Engineer: The target is DNA damage-inducible gene in SOS regulon, dependent on cyclic AMP and H-NS, from Gammaproteobacteria.

Target sequence: MAVEIKYVVVRKGEEKMTFASKKEADAFDKMLDMAEVLSGWLATSPLAMDEQQNEALGLFMAENKDTLQQVLRTGRLPEENASGENADAAESKLRAVAG

Starting minibinder: GVEIKIEVYKKDYAEIEVKIEIKIDANGNLVFIITISLNGEIYMIIIITVDLRKITEPEEVIEAEVDFDGKPVRIIIYVILLHN

A model of the two together, with the target as the first chain:
Amino acid sequence: MAVEIKYVVVRKGEEKMTFASKKEADAFDKMLDMAEVLSGWLATSPLAMDEQQNEALGLFMAENKDTLQQVLRTGRLPEENASGENADAAESKLRAVAG
Amino acid sequence: GVEIKIEVYKKDYAEIEVKIEIKIDANGNLVFIITISLNGEIYMIIIITVDLRKITEPEEVIEAEVDFDGKPVRIIIYVILLHN
């Protein structure tokens, strides 16, 4: 193949992840943007969390935005869409999050 | 030889800067390193490697795109083989 393209997502001077697909790089890039916004927003919460904790939670929320959106919209954790394979995988995720 | 033309398409938002570096790697490949900065910080690096020996057409057109909040920055690179 005569042409190879790599997309390197960078934040704060660090290379975070490299993708061969524009779509995957763009999705990861947007996830990191969302994590930063959520981190900043969490600083306004009533919890006395430091910047590092806000950042970690913001990243968790951004990485799991579909689950978060489902809960906010329906009041329930996802049962079918949490796994691409079966209900056992979805159930395992739910137990990990709840613990 | 080779002739290279580069077009950069972005909206009038002052905070996005695109820098393009052209080099030859150890294998003789033509390498484009496109550094895209947002608000003075590097945000995305696009590395395009072209093996000139595998180009069979007189012109190779390479497109790369980065999306900033629904506003794409497009880079189009034309690698034109000079038939001598």
């Amino acid at each position: 193949m005569a042409v190879e393209i790599k997309y390197v997502v960078v934040r704060k001077g660090e290379e975070k992840m490299t993708f061969a697909s524009k779509k995957e790089a763009d999705a990861f890039d947007k996830m990191l943007d969302m994590a930063e916004v959520l981190s900043g927003w969490l600083a306004t919460s009533p919890l006395a969390m430091d910047e590092q904790q806000n950042e970690a939670l913001g990243l968790f929320m951004a990485e799991n935005k579909d689950t978060l959106q489902q809960v906010l919209r329906t009041g329930r954790l996802p049962e079918e869409n949490a796994s691409g394979e079966n209900a056992d995988a979805a159930e395992s995720k739910l137990r990990a999050v709840a613990g | 030889g080779v002739e290279i033309k580069i077009e950069v398409y972005k909206k009038d938002y002052a905070e996005i800067e695109v820098k393009i570096e052209i080099k030859i790697d150890a294998n003789g490949n033509l390498v484009f390193i496109i550094t895209i900065s947002l608000n003075g910080e590097i945000y995305m690096i696009i590395i395009i490697t072209v093996d000139l020996r595998k180009i069979t057409e007189p012109e190779e057109v390479i497109e790369a795109e980065v999306d900033f909040d629904g506003k794409p920055v497009r880079i189009i690179i034309y690698v034109i083989l000079l038939h001598n």

Analyst: All structures and binding effects here are predictions, not measurements.

Engineer: Binder I42 touches target V10, while binder D67 has no steady partner. Would you expect I42Y with D67Y to help engagement?

Analyst: No, they should greatly hinder it. No reliable complex emerges, so the contacts offer no explanation.

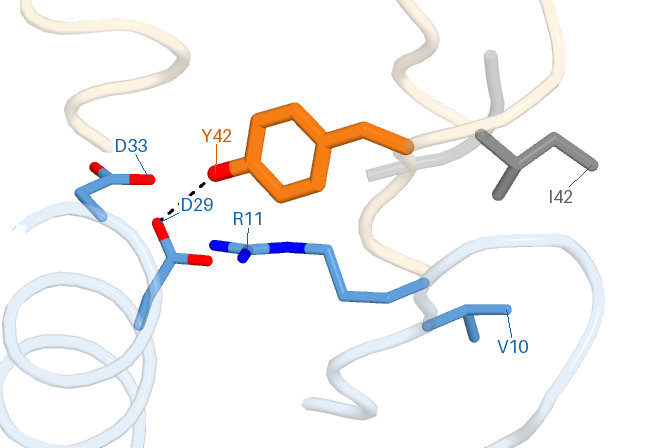
I42Y near target V10, R11, D29 and D33, with the old side chain gray, the new orange and target residues blue. Throughout, dashed lines are the polar contacts of just the one model drawn; the discussion ignores those that don't recur across predictions.

Engineer: Any benefit from I47T, D51E, A64V and D67N? Binder I47 and D51 share backbone hydrogen bonds with target K6 and A2; the others lack steady contacts.

Analyst: None. They are a large predicted liability. The binder's placement becomes uncertain, and no single mutation can be blamed.

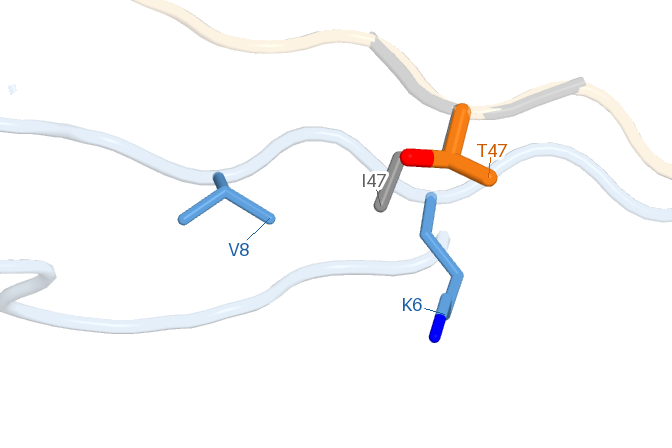
I47T near target K6 and V8.

Engineer: Do I42F and I47W, at the positions contacting target V10 and K6, strengthen binding?

Analyst: No, predicted binding gets much weaker, with no dependable pose. Bulky rings may fit this strand poorly.

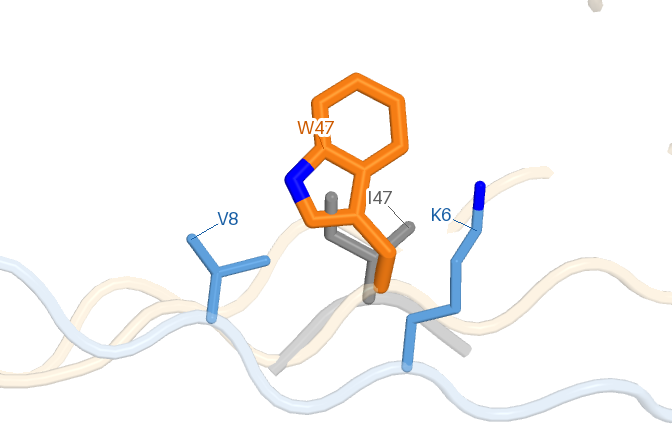
I47W near target K6 and V8.

Engineer: Binder K54 touches target A2; binder G70 has no steady contact. Will the target be bound less tightly after K54M and G70E?

Analyst: No, about equally tightly in the predictions. The methionine touches target M1 as well as A2, without evident gain.

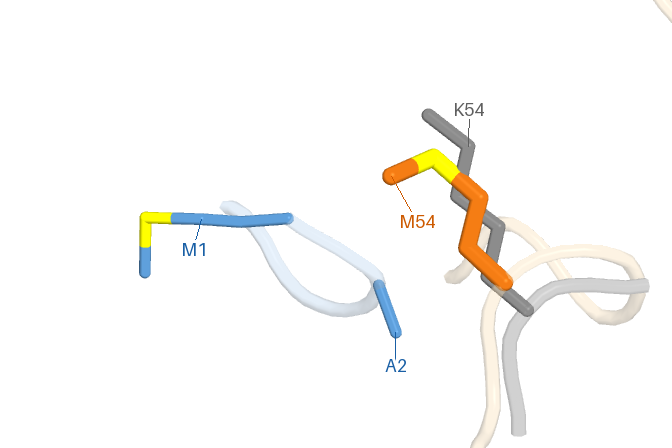
K54M near target M1 and A2.

Engineer: Do Y43H, I45T, I47T and E65D make a weaker binder? The first three positions pair with the target backbone at V10, V8 and K6. The tyrosine also hydrogen-bonds to target R11 and D33, and the glutamate touches target K22.

Analyst: Yes, a weaker binder is predicted. Its position is unresolved, leaving the cause unclear.

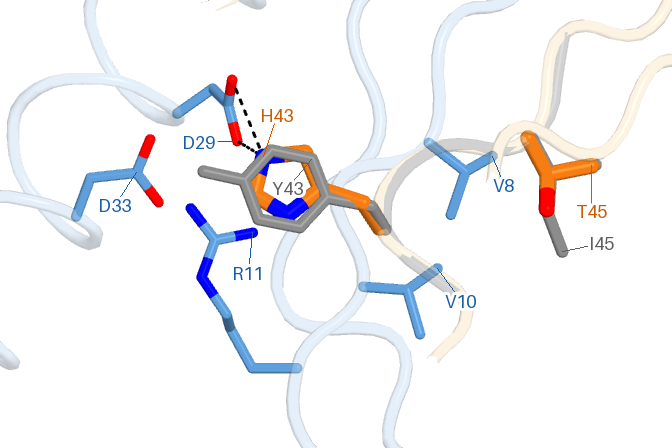
Y43H and I45T near target V8, V10, R11, D29 and D33.

Engineer: Are A14P, I48L, E63D and E65D likely to hurt? Binder A14 lacks steady contacts, I48 and, marginally, E63 touch target I5, and binder E65 meets target K22.

Analyst: No, they should actually help, and this design replaces the start as the baseline. Binder L48 still touches target I5, and binder D65 forms a salt bridge with target K22. That bridge may contribute, but no mutation is isolated.

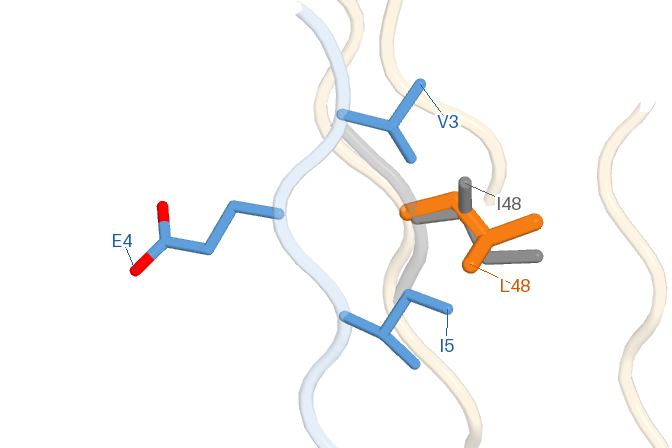
I48L near target V3, E4 and I5.

Engineer: Would you expect E41Q, L48Y, V50M and K54W to help? The old residues respectively graze target K12 and rest against I5, V3 and A2.

Analyst: No, predicted engagement suffers badly, with no convincing complex. Larger side chains may crowd the paired strands.

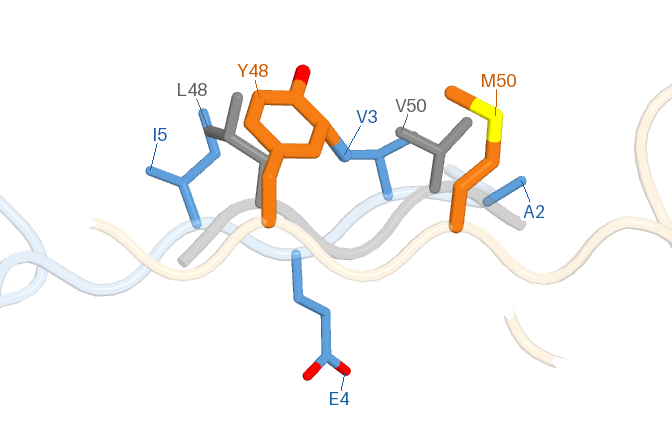
L48Y and V50M near target A2, V3, E4 and I5.

Engineer: Any binding benefit from D69K, at a loop position without a steady partner?

Analyst: Yes, a predicted benefit, so it joins the baseline. The lysine forms salt bridges with target D29 and D33. Matching that acidic patch apparently outweighs approaching positive target R11 and losing binder D65's packing against target K22.

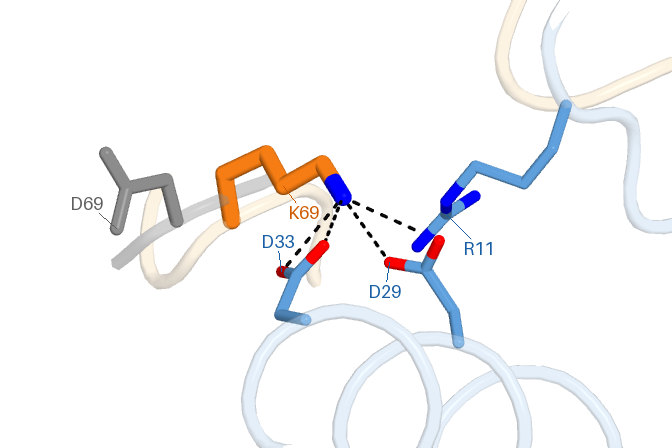
D69K near target R11, D29 and D33.

Engineer: Binder I47 pairs with the backbone of target K6. Does I47A strengthen binding?

Analyst: No, predicted binding stays about the same. Binder M44 loses contact with target Y7, but the backbone bond survives, suggesting the isoleucine side chain is dispensable.

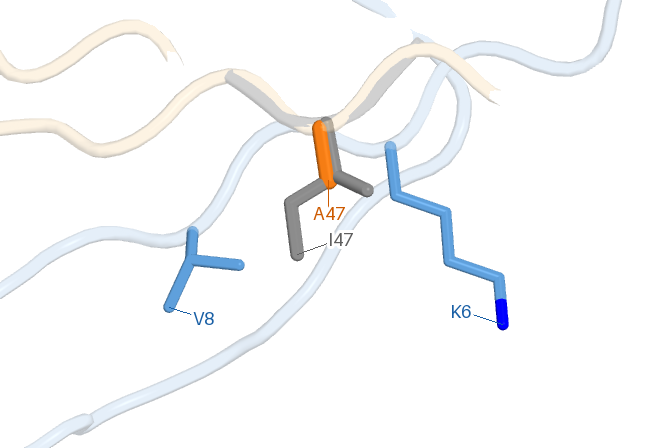
I47A near target K6 and V8.

Engineer: Will binding be less tight with I47S at that same position, plus D67S, where aspartate grazes target D26 and K30?

Analyst: No, it should be about equally tight. The backbone bond again persists, perhaps explaining the tolerance, although binder E41 and D65 lose their bonds to target K12 and K22.

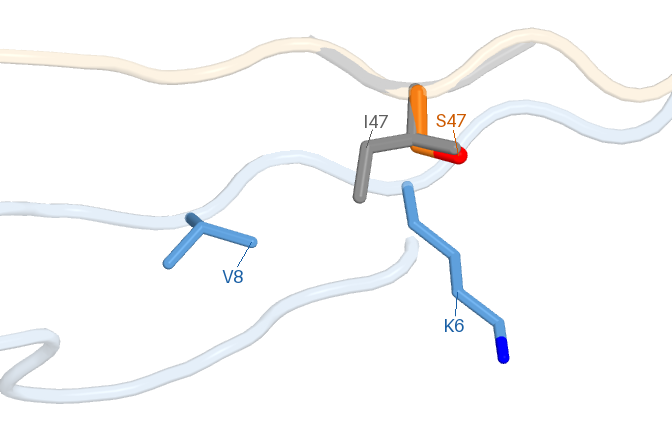
I47S near target K6 and V8.

Engineer: Binder K69 bridges to target D29 and D33. Does K69Y make a weaker binder?

Analyst: Yes, weaker by prediction. Tyrosine only brushes target D33, and the missing salt bridges probably account for the loss.

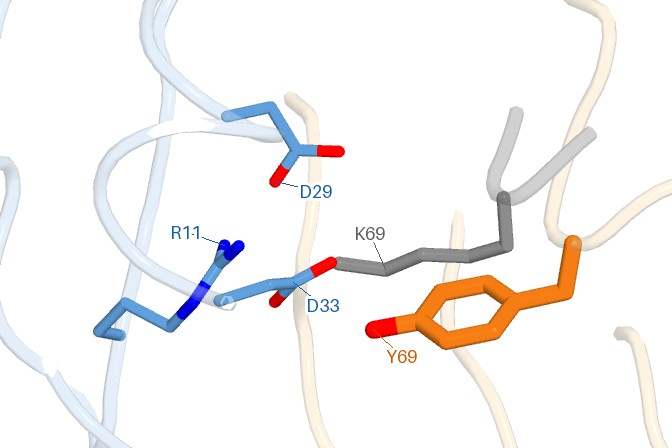
K69Y near target R11, D29 and D33.

Engineer: Are Y43R and D67T likely to hurt? The tyrosine pairs with target V10 and leans on R11; the aspartate skims target D26 and K30.

Analyst: No, they are predicted to help, and both enter the baseline. Arginine keeps the tyrosine's contacts and adds salt bridges to target D29 and D33, while threonine's backbone hydrogen-bonds to target K22. More positive charge plausibly suits the acidic patch, though either mutation could contribute.

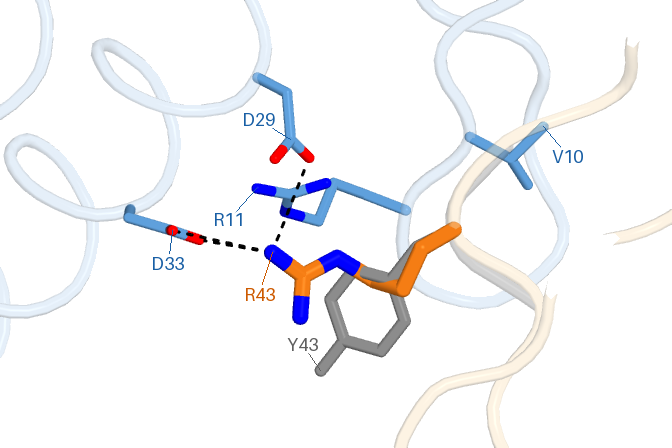
Y43R near target V10, R11, D29 and D33.

Engineer: Would you expect M44I and K69D to help? The methionine nestles against target Y7, V9 and A25; the lysine bridges to target D29 and D33.

Analyst: No, they should hinder engagement. Isoleucine retains only target V9, and aspartate finds no steady partner. Lost packing and lost charge attraction may both matter.

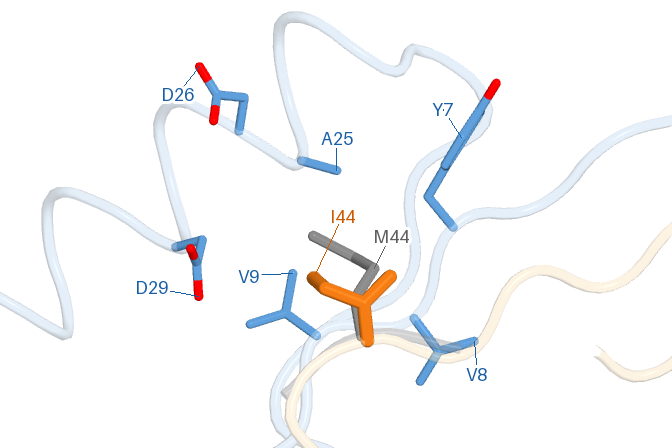
M44I near target Y7, V8, V9, A25, D26 and D29.

Engineer: Any benefit from I42V, R43A, L48K and D65E? Their current target partners include V10, the acidic patch, I5 and K22, respectively.

Analyst: None. They are a major predicted liability, leaving no trustworthy pose. Removing arginine's charge and placing lysine against hydrophobic target I5 are both plausible causes.

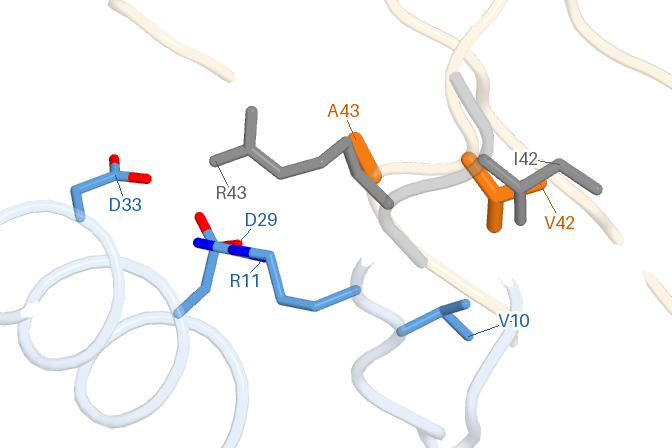
R43A and I42V, overlaid on the baseline pose, near target V10, R11, D29 and D33.

Engineer: Binder I45 pairs with the backbone of target V8 and touches V10. Does I45P strengthen binding?

Analyst: No, computed binding gets far weaker, and the binder cannot be reliably placed. Proline lacks a backbone amide hydrogen and probably disrupts strand pairing.

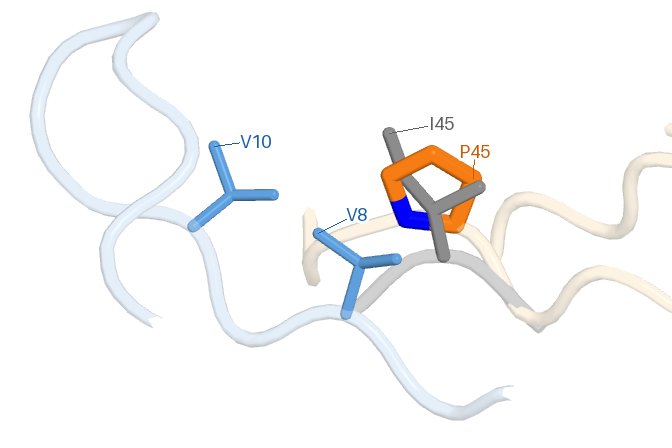
I45P, overlaid on the baseline pose, near target V8 and V10.

Engineer: Binder D51 bonds to the backbone of target A2. Will binding be less tight after D51S?

Analyst: No, about equally tight binding is expected. Serine keeps that backbone bond, which apparently needs no acidic side chain.

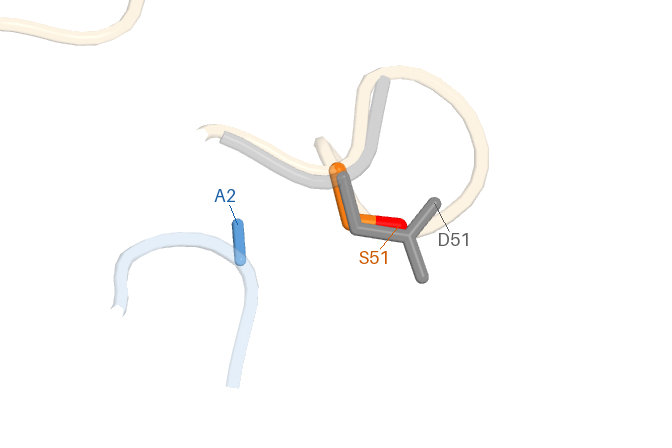
D51S near target A2.

Engineer: Do R43D, I45Y, K54W and K69S make a weaker binder? Binder R43 and K69 engage the acidic patch, I45 contacts target V8 and V10, and binder K54 touches target A2.

Analyst: Yes, a far weaker one is predicted. The aspartate bridges to target R11 but faces the like charges of D29 and D33, while serine offers only a hydrogen bond to target D33. This mismatch probably outweighs the tyrosine's new hydrogen bond to target E15.

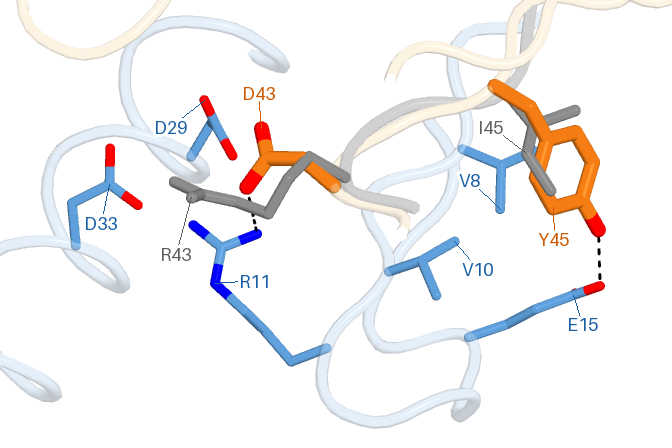
R43D and I45Y near target V8, V10, R11, E15, D29 and D33.

Engineer: Binder I55 only grazes target A2. Is I55M likely to hurt?

Analyst: No, the predicted interaction stays about the same. Methionine is just as peripheral, which probably explains why.

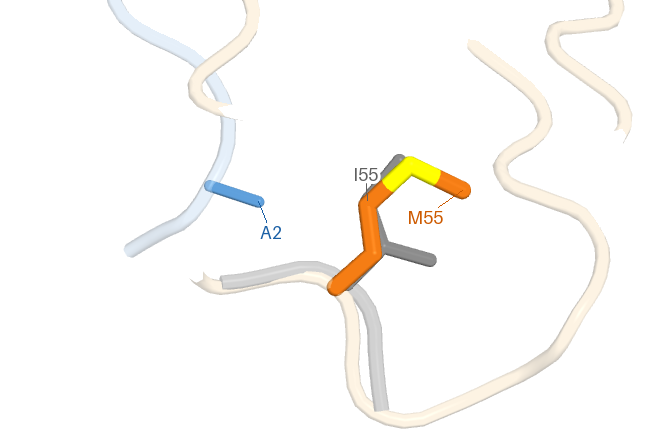
I55M near target A2.

Engineer: Which design is best overall?

Analyst: The baseline carrying A14P, Y43R, I48L, E63D, E65D, D67T and D69K. Its interface is confidently modelled, and it is predicted to bind far better than the start.

Final sequence: GVEIKIEVYKKDYPEIEVKIEIKIDANGNLVFIITISLNGEIRMIIILTVDLRKITEPEEVIDADVTFKGKPVRIIIYVILLHN

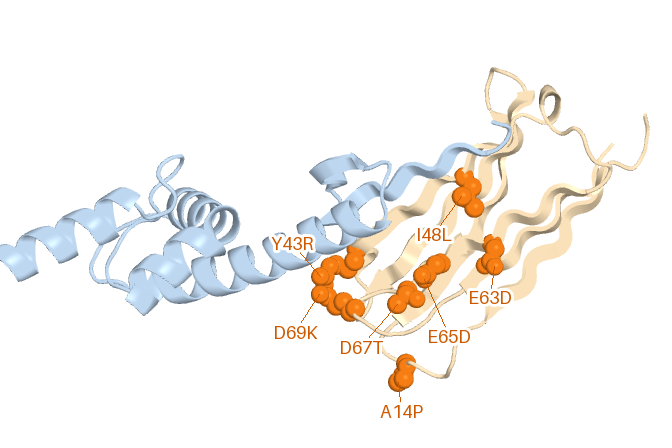
The final complex, with the target pale blue, the binder pale orange and side chains differing from the start as orange spheres.

Engineer: What does this target want from a binder?

Analyst: The predictions favor backbone pairing from binder positions 43, 45, 47, 49 and 51 to target V10, V8, K6, E4 and A2. Small side chains suffice at 47 and 51. Hydrophobic binder residues cover the target strand: I42 and I45 on V10, M44 on Y7 and V9, I46 on Y7, L48 on I5, and I62 on V3.

They also favor positive side chains at binder 69 and probably 43, facing D29 and D33 on the target helix, while binder D65 and T67 meet target K22. They argue against proline at 45 and against giving up those positive charges. Bulky aromatics at 42, 47 or 48, and lysine at 48, look risky too, though that evidence comes only from combined mutations.